# A minibinder against the β-sheet of a Vibrio adhesin

A histidine on one β-strand of a Vibrio adhesin lies where a strand and a helix of an 89-residue minibinder meet the target. All structures and binding effects described here are computed, and none is measured.

Target sequence: MNKVKKIKNKVLLLVATIVSIPCSYANEFLTEDFYLTCTDTTFSKKEMISKVGSKINISGYGKTETNTIKSYMPLGKDGVLFFLEEEDGYNSSQKRLRSVTIEPLSGEIRIGYNIATIFKDSGNLLETYHKDYMDCR

Starting binder: MREPGEIFIRQISENEYTAIIKTRKGKEVKFIVKLTDKGIEVEDISVKDEEERKFYENVIKKHLLINLAFPNASKEEIKQFVKLIEELS

That histidine, His130, belongs to the target strand running from Leu126 to Asp132, which pairs with the binder's first strand through backbone hydrogen bonds. Each variant is compared with the parent sequence, the best design up to that point. Substitutions are always in the binder.

## The paired strands and their surroundings

Tyr17→Gly removes a second-strand side chain that rests against target Leu125 and hydrogen-bonds to its backbone. The substitution is expected to weaken the complex greatly, and no reliable binding mode emerges. Losing the ring probably uncovers the leucine, and glycine may also destabilize the binder's sheet.

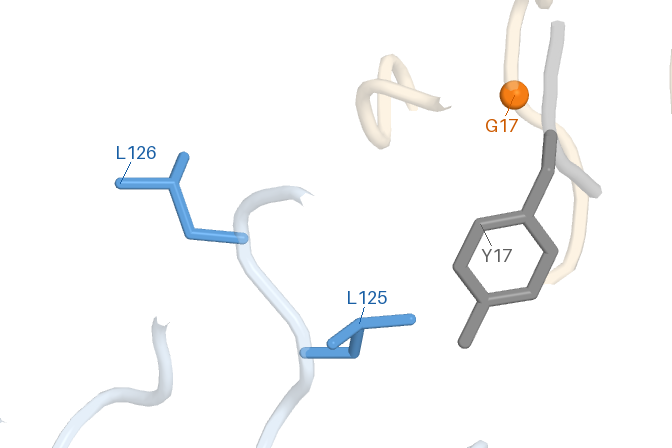
Tyr17→Gly beside target Leu125 and Leu126, with the old side chain gray, the new residue orange and target residues blue. Throughout, dashed lines are the polar contacts of just the one model drawn; the text goes by what most predictions agree on, which may be fewer bonds.

Glu86→Arg reverses a charge in the second helix, where the glutamate touches target Gly76. Predicted binding is on par with the parent sequence, which is retained. Arg86 forms a salt bridge with target Glu103 while binder Lys62 loses its own, so one ion pair seems simply to replace another.

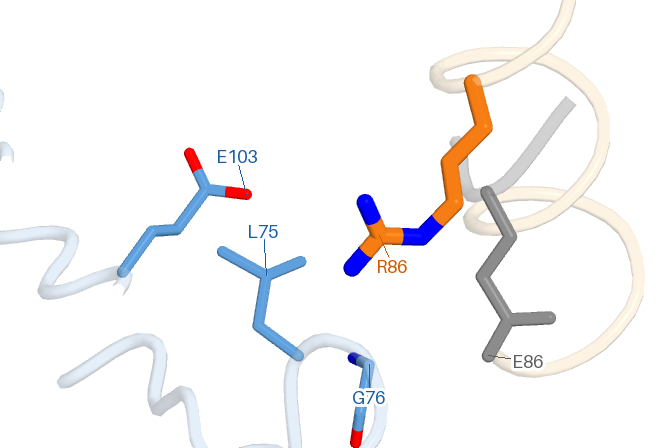
Glu86→Arg with target Leu75, Gly76 and Glu103.

The next variant combines Glu6→Leu, Phe8→Gln, Ile40→Tyr and Phe81→Val. Glu6 and Phe8 lie against target Tyr129, the glutamate also hydrogen-bonding to it, while the other two have no stable contact. According to the prediction, binding barely differs, and the parent sequence stays. Leu6 and Gln8 still cover Tyr129, without the hydrogen bond, and Tyr40 reaches the side chain and backbone of target Leu125. Gains and losses may cancel.

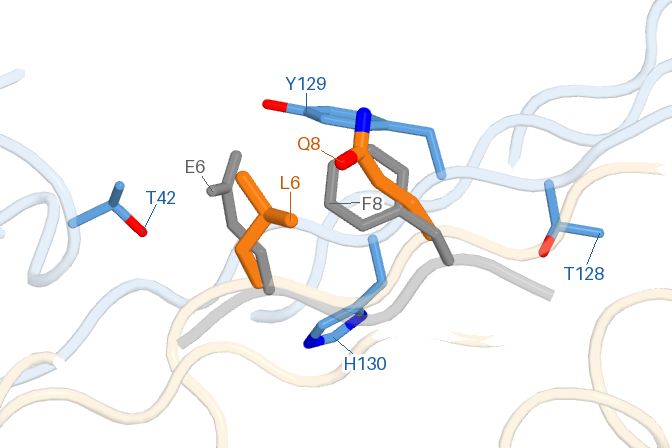
Glu6→Leu and Phe8→Gln around target Thr128, Tyr129 and His130.

Leu35→Glu, Ala73→Trp, Leu84→Phe and Glu86→Met are examined together. Of the original residues, only Glu86 steadily touches the target, at Gly76. Predicted binding is diminished, and the set is dropped. None of the new side chains engages the target, and the binder shifts, separating its Tyr17 from Leu125 and its Ile78 from Met73. Those losses could explain the decline, but no single substitution can be blamed.

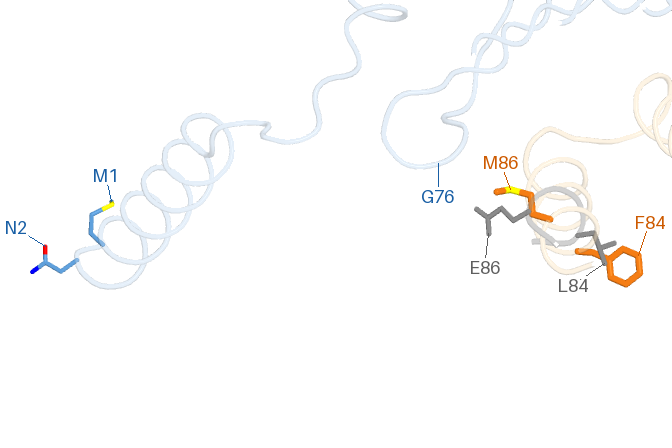
Leu84→Phe and Glu86→Met with target Met1, Asn2 and Gly76.

Tyr17→Glu, Arg24→Met, Leu35→His and Asp37→Lys follow. Tyr17 covers target Leu125, Arg24 meets target Met134 and the backbone of Asp132, and the others lack steady partners. A far weaker complex is expected, with no dependable placement of the binder. This agrees with the earlier cost of removing the ring at position 17, although the other substitutions may contribute.

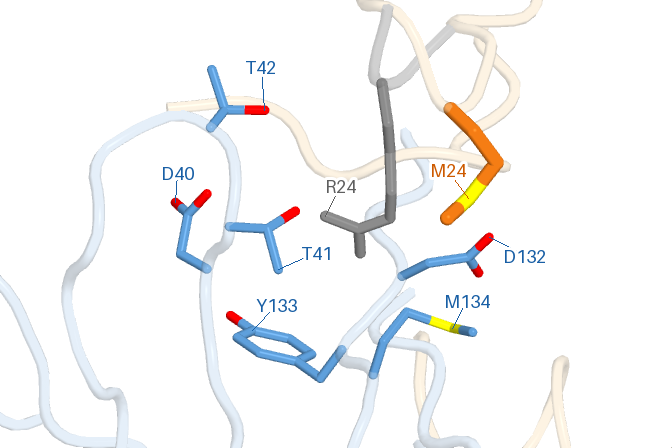
Arg24→Met, overlaid on the parent's pose, near target Thr41, Asp132 and Met134.

Another variant carries Phe8→Pro, Arg10→Tyr, Glu14→Thr and Leu35→Phe. Phe8 contacts target Tyr129 and Arg10 forms a salt bridge with target Glu127, whereas Glu14 and Leu35 make no lasting contact. The binder is likely much looser than the parent sequence, and its position is unresolved. Proline lacks an amide hydrogen and may distort the pairing strand, while tyrosine cannot keep the salt bridge. These effects cannot be separated here.

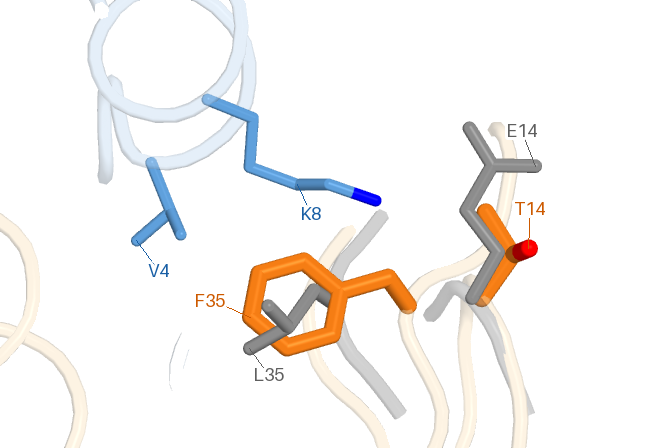
Leu35→Phe and Glu14→Thr, overlaid on the parent's pose, with target Val4 and Lys8.

Glu6→Lys alone replaces the glutamate that hydrogen-bonds to target Tyr129. The prediction has this variant binding far worse, again without a credible pose. Since leucine is tolerated here in combination, the missing hydrogen bond seems an insufficient explanation. Repulsion from nearby target Lys131 is more plausible.

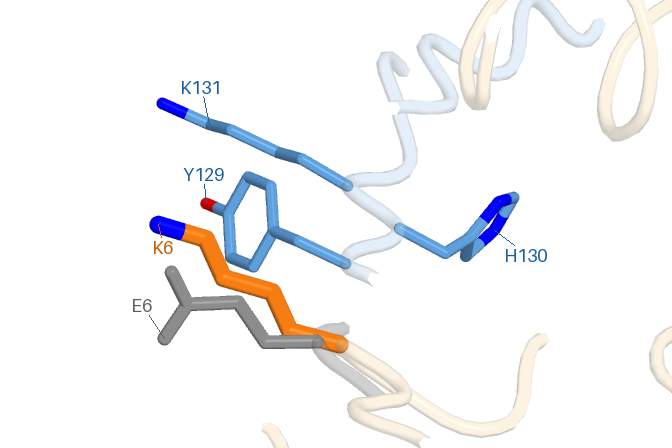
Glu6→Lys, overlaid on the parent's pose, beside target Tyr129, His130 and Lys131.

## The binder's loops and first helix

Phe70→Val shrinks a residue in the loop between the helices that leans on target Phe83. Predicted binding is enhanced, and this variant becomes the parent sequence. As the binder shifts, Val70 reaches both Met73 and Phe83 of the target. A compact nonpolar side chain apparently fits this patch better than an aromatic ring.

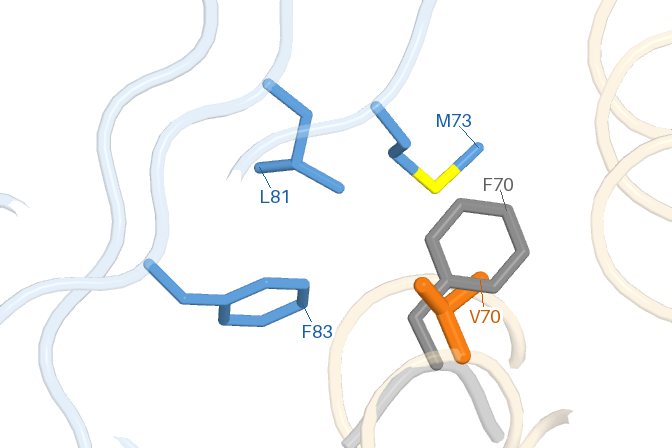
Phe70→Val with target Met73, Leu81 and Phe83.

Asp37→Ser alters a loop residue that only grazes target Asn2. The complex is expected to be essentially unchanged, and the substitution is not kept. Serine finds no stable partner, suggesting that this peripheral contact contributes little.

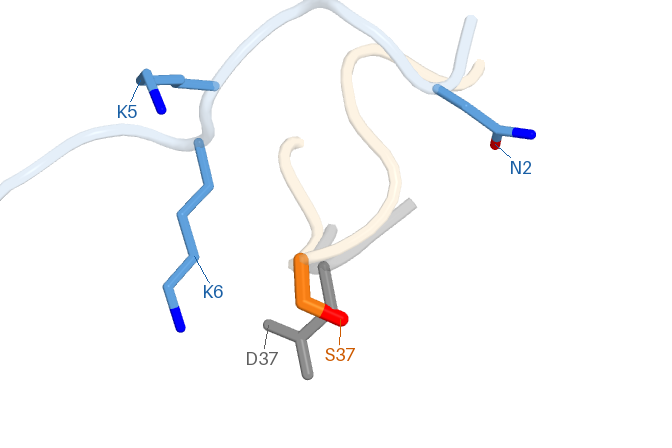
Asp37→Ser near target Asn2, Lys5 and Lys6.

Glu14→Phe, Asp37→Glu, Leu64→Met and Leu65→Phe come as a group. The first three original residues brush target Asn124, Asn2 and Leu125, respectively, and Leu65 has no steady contact. The variant is likely much looser and is set aside. Phe65 meets target Val11, and Phe14 and Glu37 skim the same N-terminal segment, while binder Ile66 and Ile85 lose target Leu81 and Leu75. The new contacts seem a poor exchange for packing against the sheet.

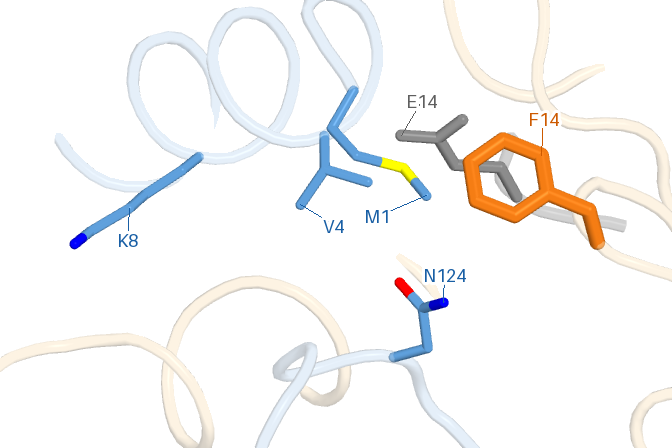
Glu14→Phe with target Met1, Val4, Lys8 and Asn124.

Val70→Pro returns to the residue lying against target Met73 and Phe83. According to the prediction, it binds better, and proline is carried forward. Pro70 itself touches both only lightly, but binder Ala69 now meets Met73, Ile66 reaches target Thr101, and the backbone of Pro71 hydrogen-bonds to target Ser71. Proline may hold the loop in a shape that seats its neighbors well.

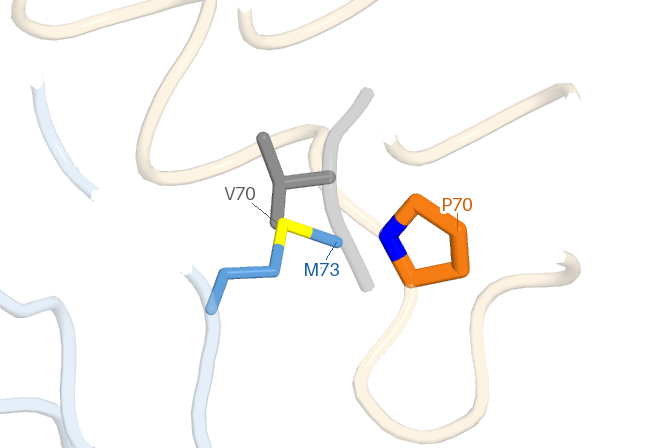
Val70→Pro beside target Met73, with the previous binder overlaid on the new pose.

Ala73→Asn is examined in the same loop, where alanine just reaches target Met73. Predicted binding is diminished, so alanine stays. Asn73 makes fuller contact with the methionine, but binder Ala69 loses it and Pro71 leaves target Leu97. The larger, polar side chain probably displaces the loop from this nonpolar surface.

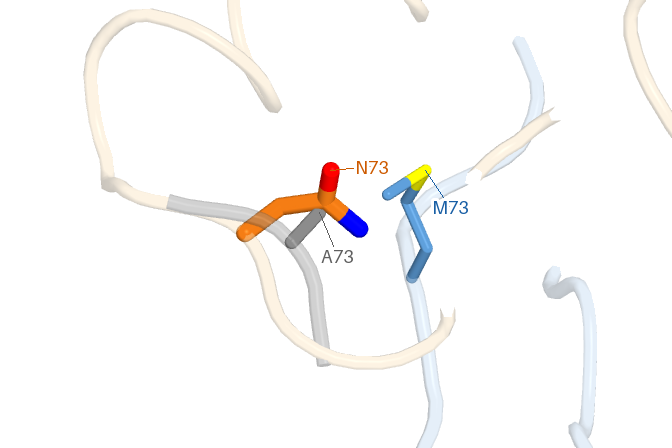
Ala73→Asn beside target Met73, with the previous binder overlaid on the new pose.

Arg2→Leu, Pro4→Tyr, His63→Ser and Ala69→Ile span both regions. Arg2 and Pro4 graze target Arg110 and Asp132. His63 hydrogen-bonds to target Thr128 and abuts His130, and Ala69 touches target Met73 and Phe83. The set is expected to strengthen the complex and becomes the parent sequence. Tyr4 hydrogen-bonds to His130 and lies against it and Asp132, Ser63 retains contact with His130, Ile69 rests on Phe83, and Leu2 has no steady partner. Binder Pro71 also gains target Ile118. Fuller enclosure of the histidine may help, but no substitution is tested alone.

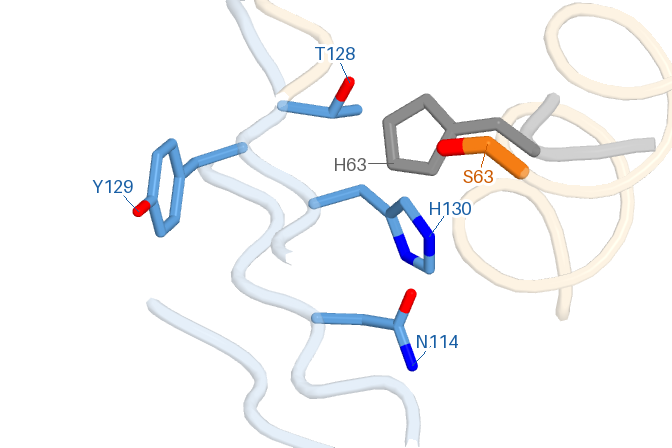
His63→Ser with target Asn114, Thr128, Tyr129 and His130.

## Around target Leu125 and Phe83

Tyr17→Phe removes the hydroxyl that bonds to the backbone of target Leu125. The binder is likely on par with the parent sequence, which keeps its tyrosine. Phe17 still covers the leucine. Set beside the glycine variant, this suggests that the ring matters much more than the hydrogen bond.

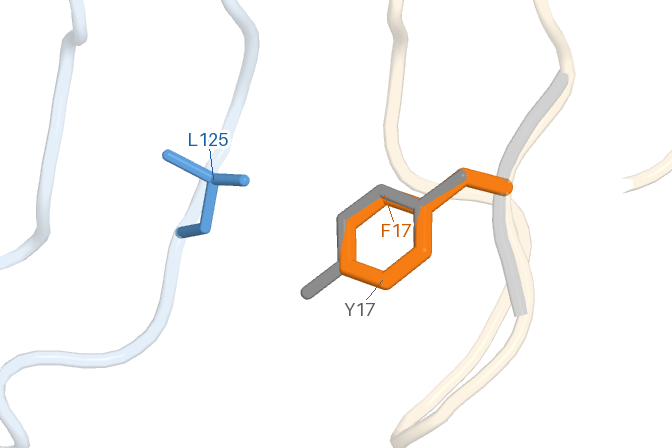
Tyr17→Phe beside target Leu125, with the previous binder overlaid on the new pose.

Leu68→Met, Ile69→Val, Pro71→Val and Lys79→Leu alter residues that contact, in turn, target Leu125, Phe83, the Lys95–Leu97–Ile118 cluster and Met73. The prediction has the variant binding worse, and it is not adopted. Val69 keeps Phe83, but Met68 only skims Leu125, and Val71 and Leu79 have no stable contacts. Losing the proline's packing is one plausible cause among several.

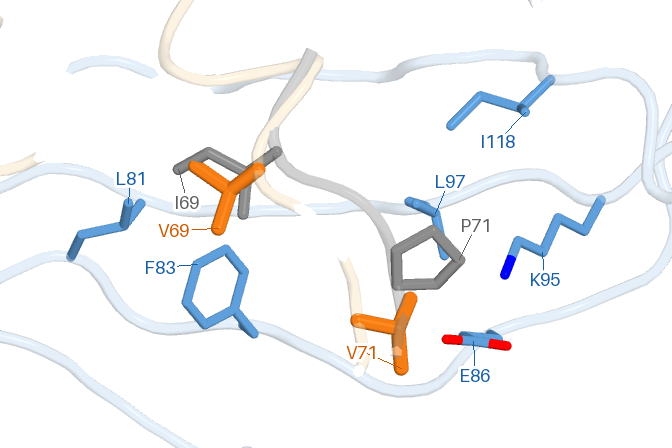
Pro71→Val and Ile69→Val with target Phe83, Lys95, Leu97 and Ile118.

Leu68→Phe is examined alone, replacing the first-helix leucine that sits against target Leu125. Predicted binding is greatly diminished, and leucine remains. The ring contacts target Ile7 and Val11 instead, and binder Asn67 loses target Thr128. Although binder Ser63 and Asn67 gain hydrogen bonds to target Asn114, phenylalanine seems too bulky to preserve the helix's fit.

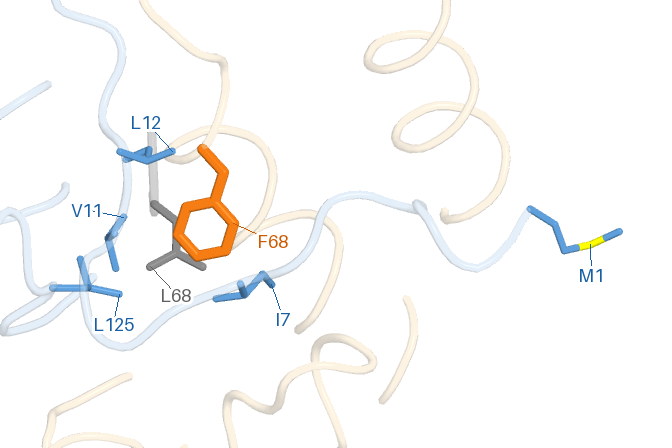
Leu68→Phe with target Ile7, Val11 and Leu125.

## What the target asks of a binder

The best design carries Arg2→Leu, Pro4→Tyr, His63→Ser, Ala69→Ile and Phe70→Pro, the last reached by way of valine. It is predicted to bind far better than the starting design, through a confidently modelled interface.

Final binder: MLEYGEIFIRQISENEYTAIIKTRKGKEVKFIVKLTDKGIEVEDISVKDEEERKFYENVIKKSLLINLIPPNASKEEIKQFVKLIEELS

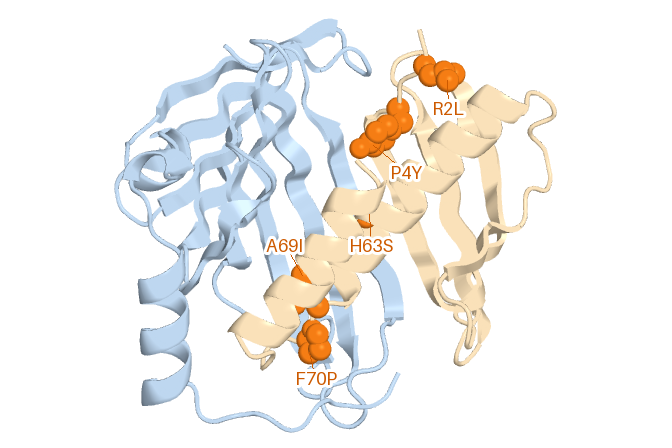
The final complex, with the target pale blue, the binder pale orange and side chains that differ from the start as orange spheres.

The predictions favor a regular strand in which binder residues 5, 7, 9 and 11 pair with the backbone of target Asp132, His130, Thr128 and Leu126. Target Leu125 is best covered by an aromatic ring at binder position 17 and leucine at 68. Binder Tyr4 and Ser63 suit target His130, though their evidence comes from a combined variant. Binder Arg10 and Lys62 supply positive charges opposite target Glu127 and Glu103.

Across target Met73, Phe83, Leu97 and Ile118, the predictions favor compact nonpolar residues, with Ile69, Pro70, Pro71 and Ala73 in the binder's loop, backed by Ile78 and Val82. They disfavor lysine at binder position 6, loss of the ring at 17, phenylalanine at 68 or 70, asparagine at 73 and, less certainly, proline within the pairing strand. New contacts with the target's N-terminal segment bring no predicted benefit in these variants.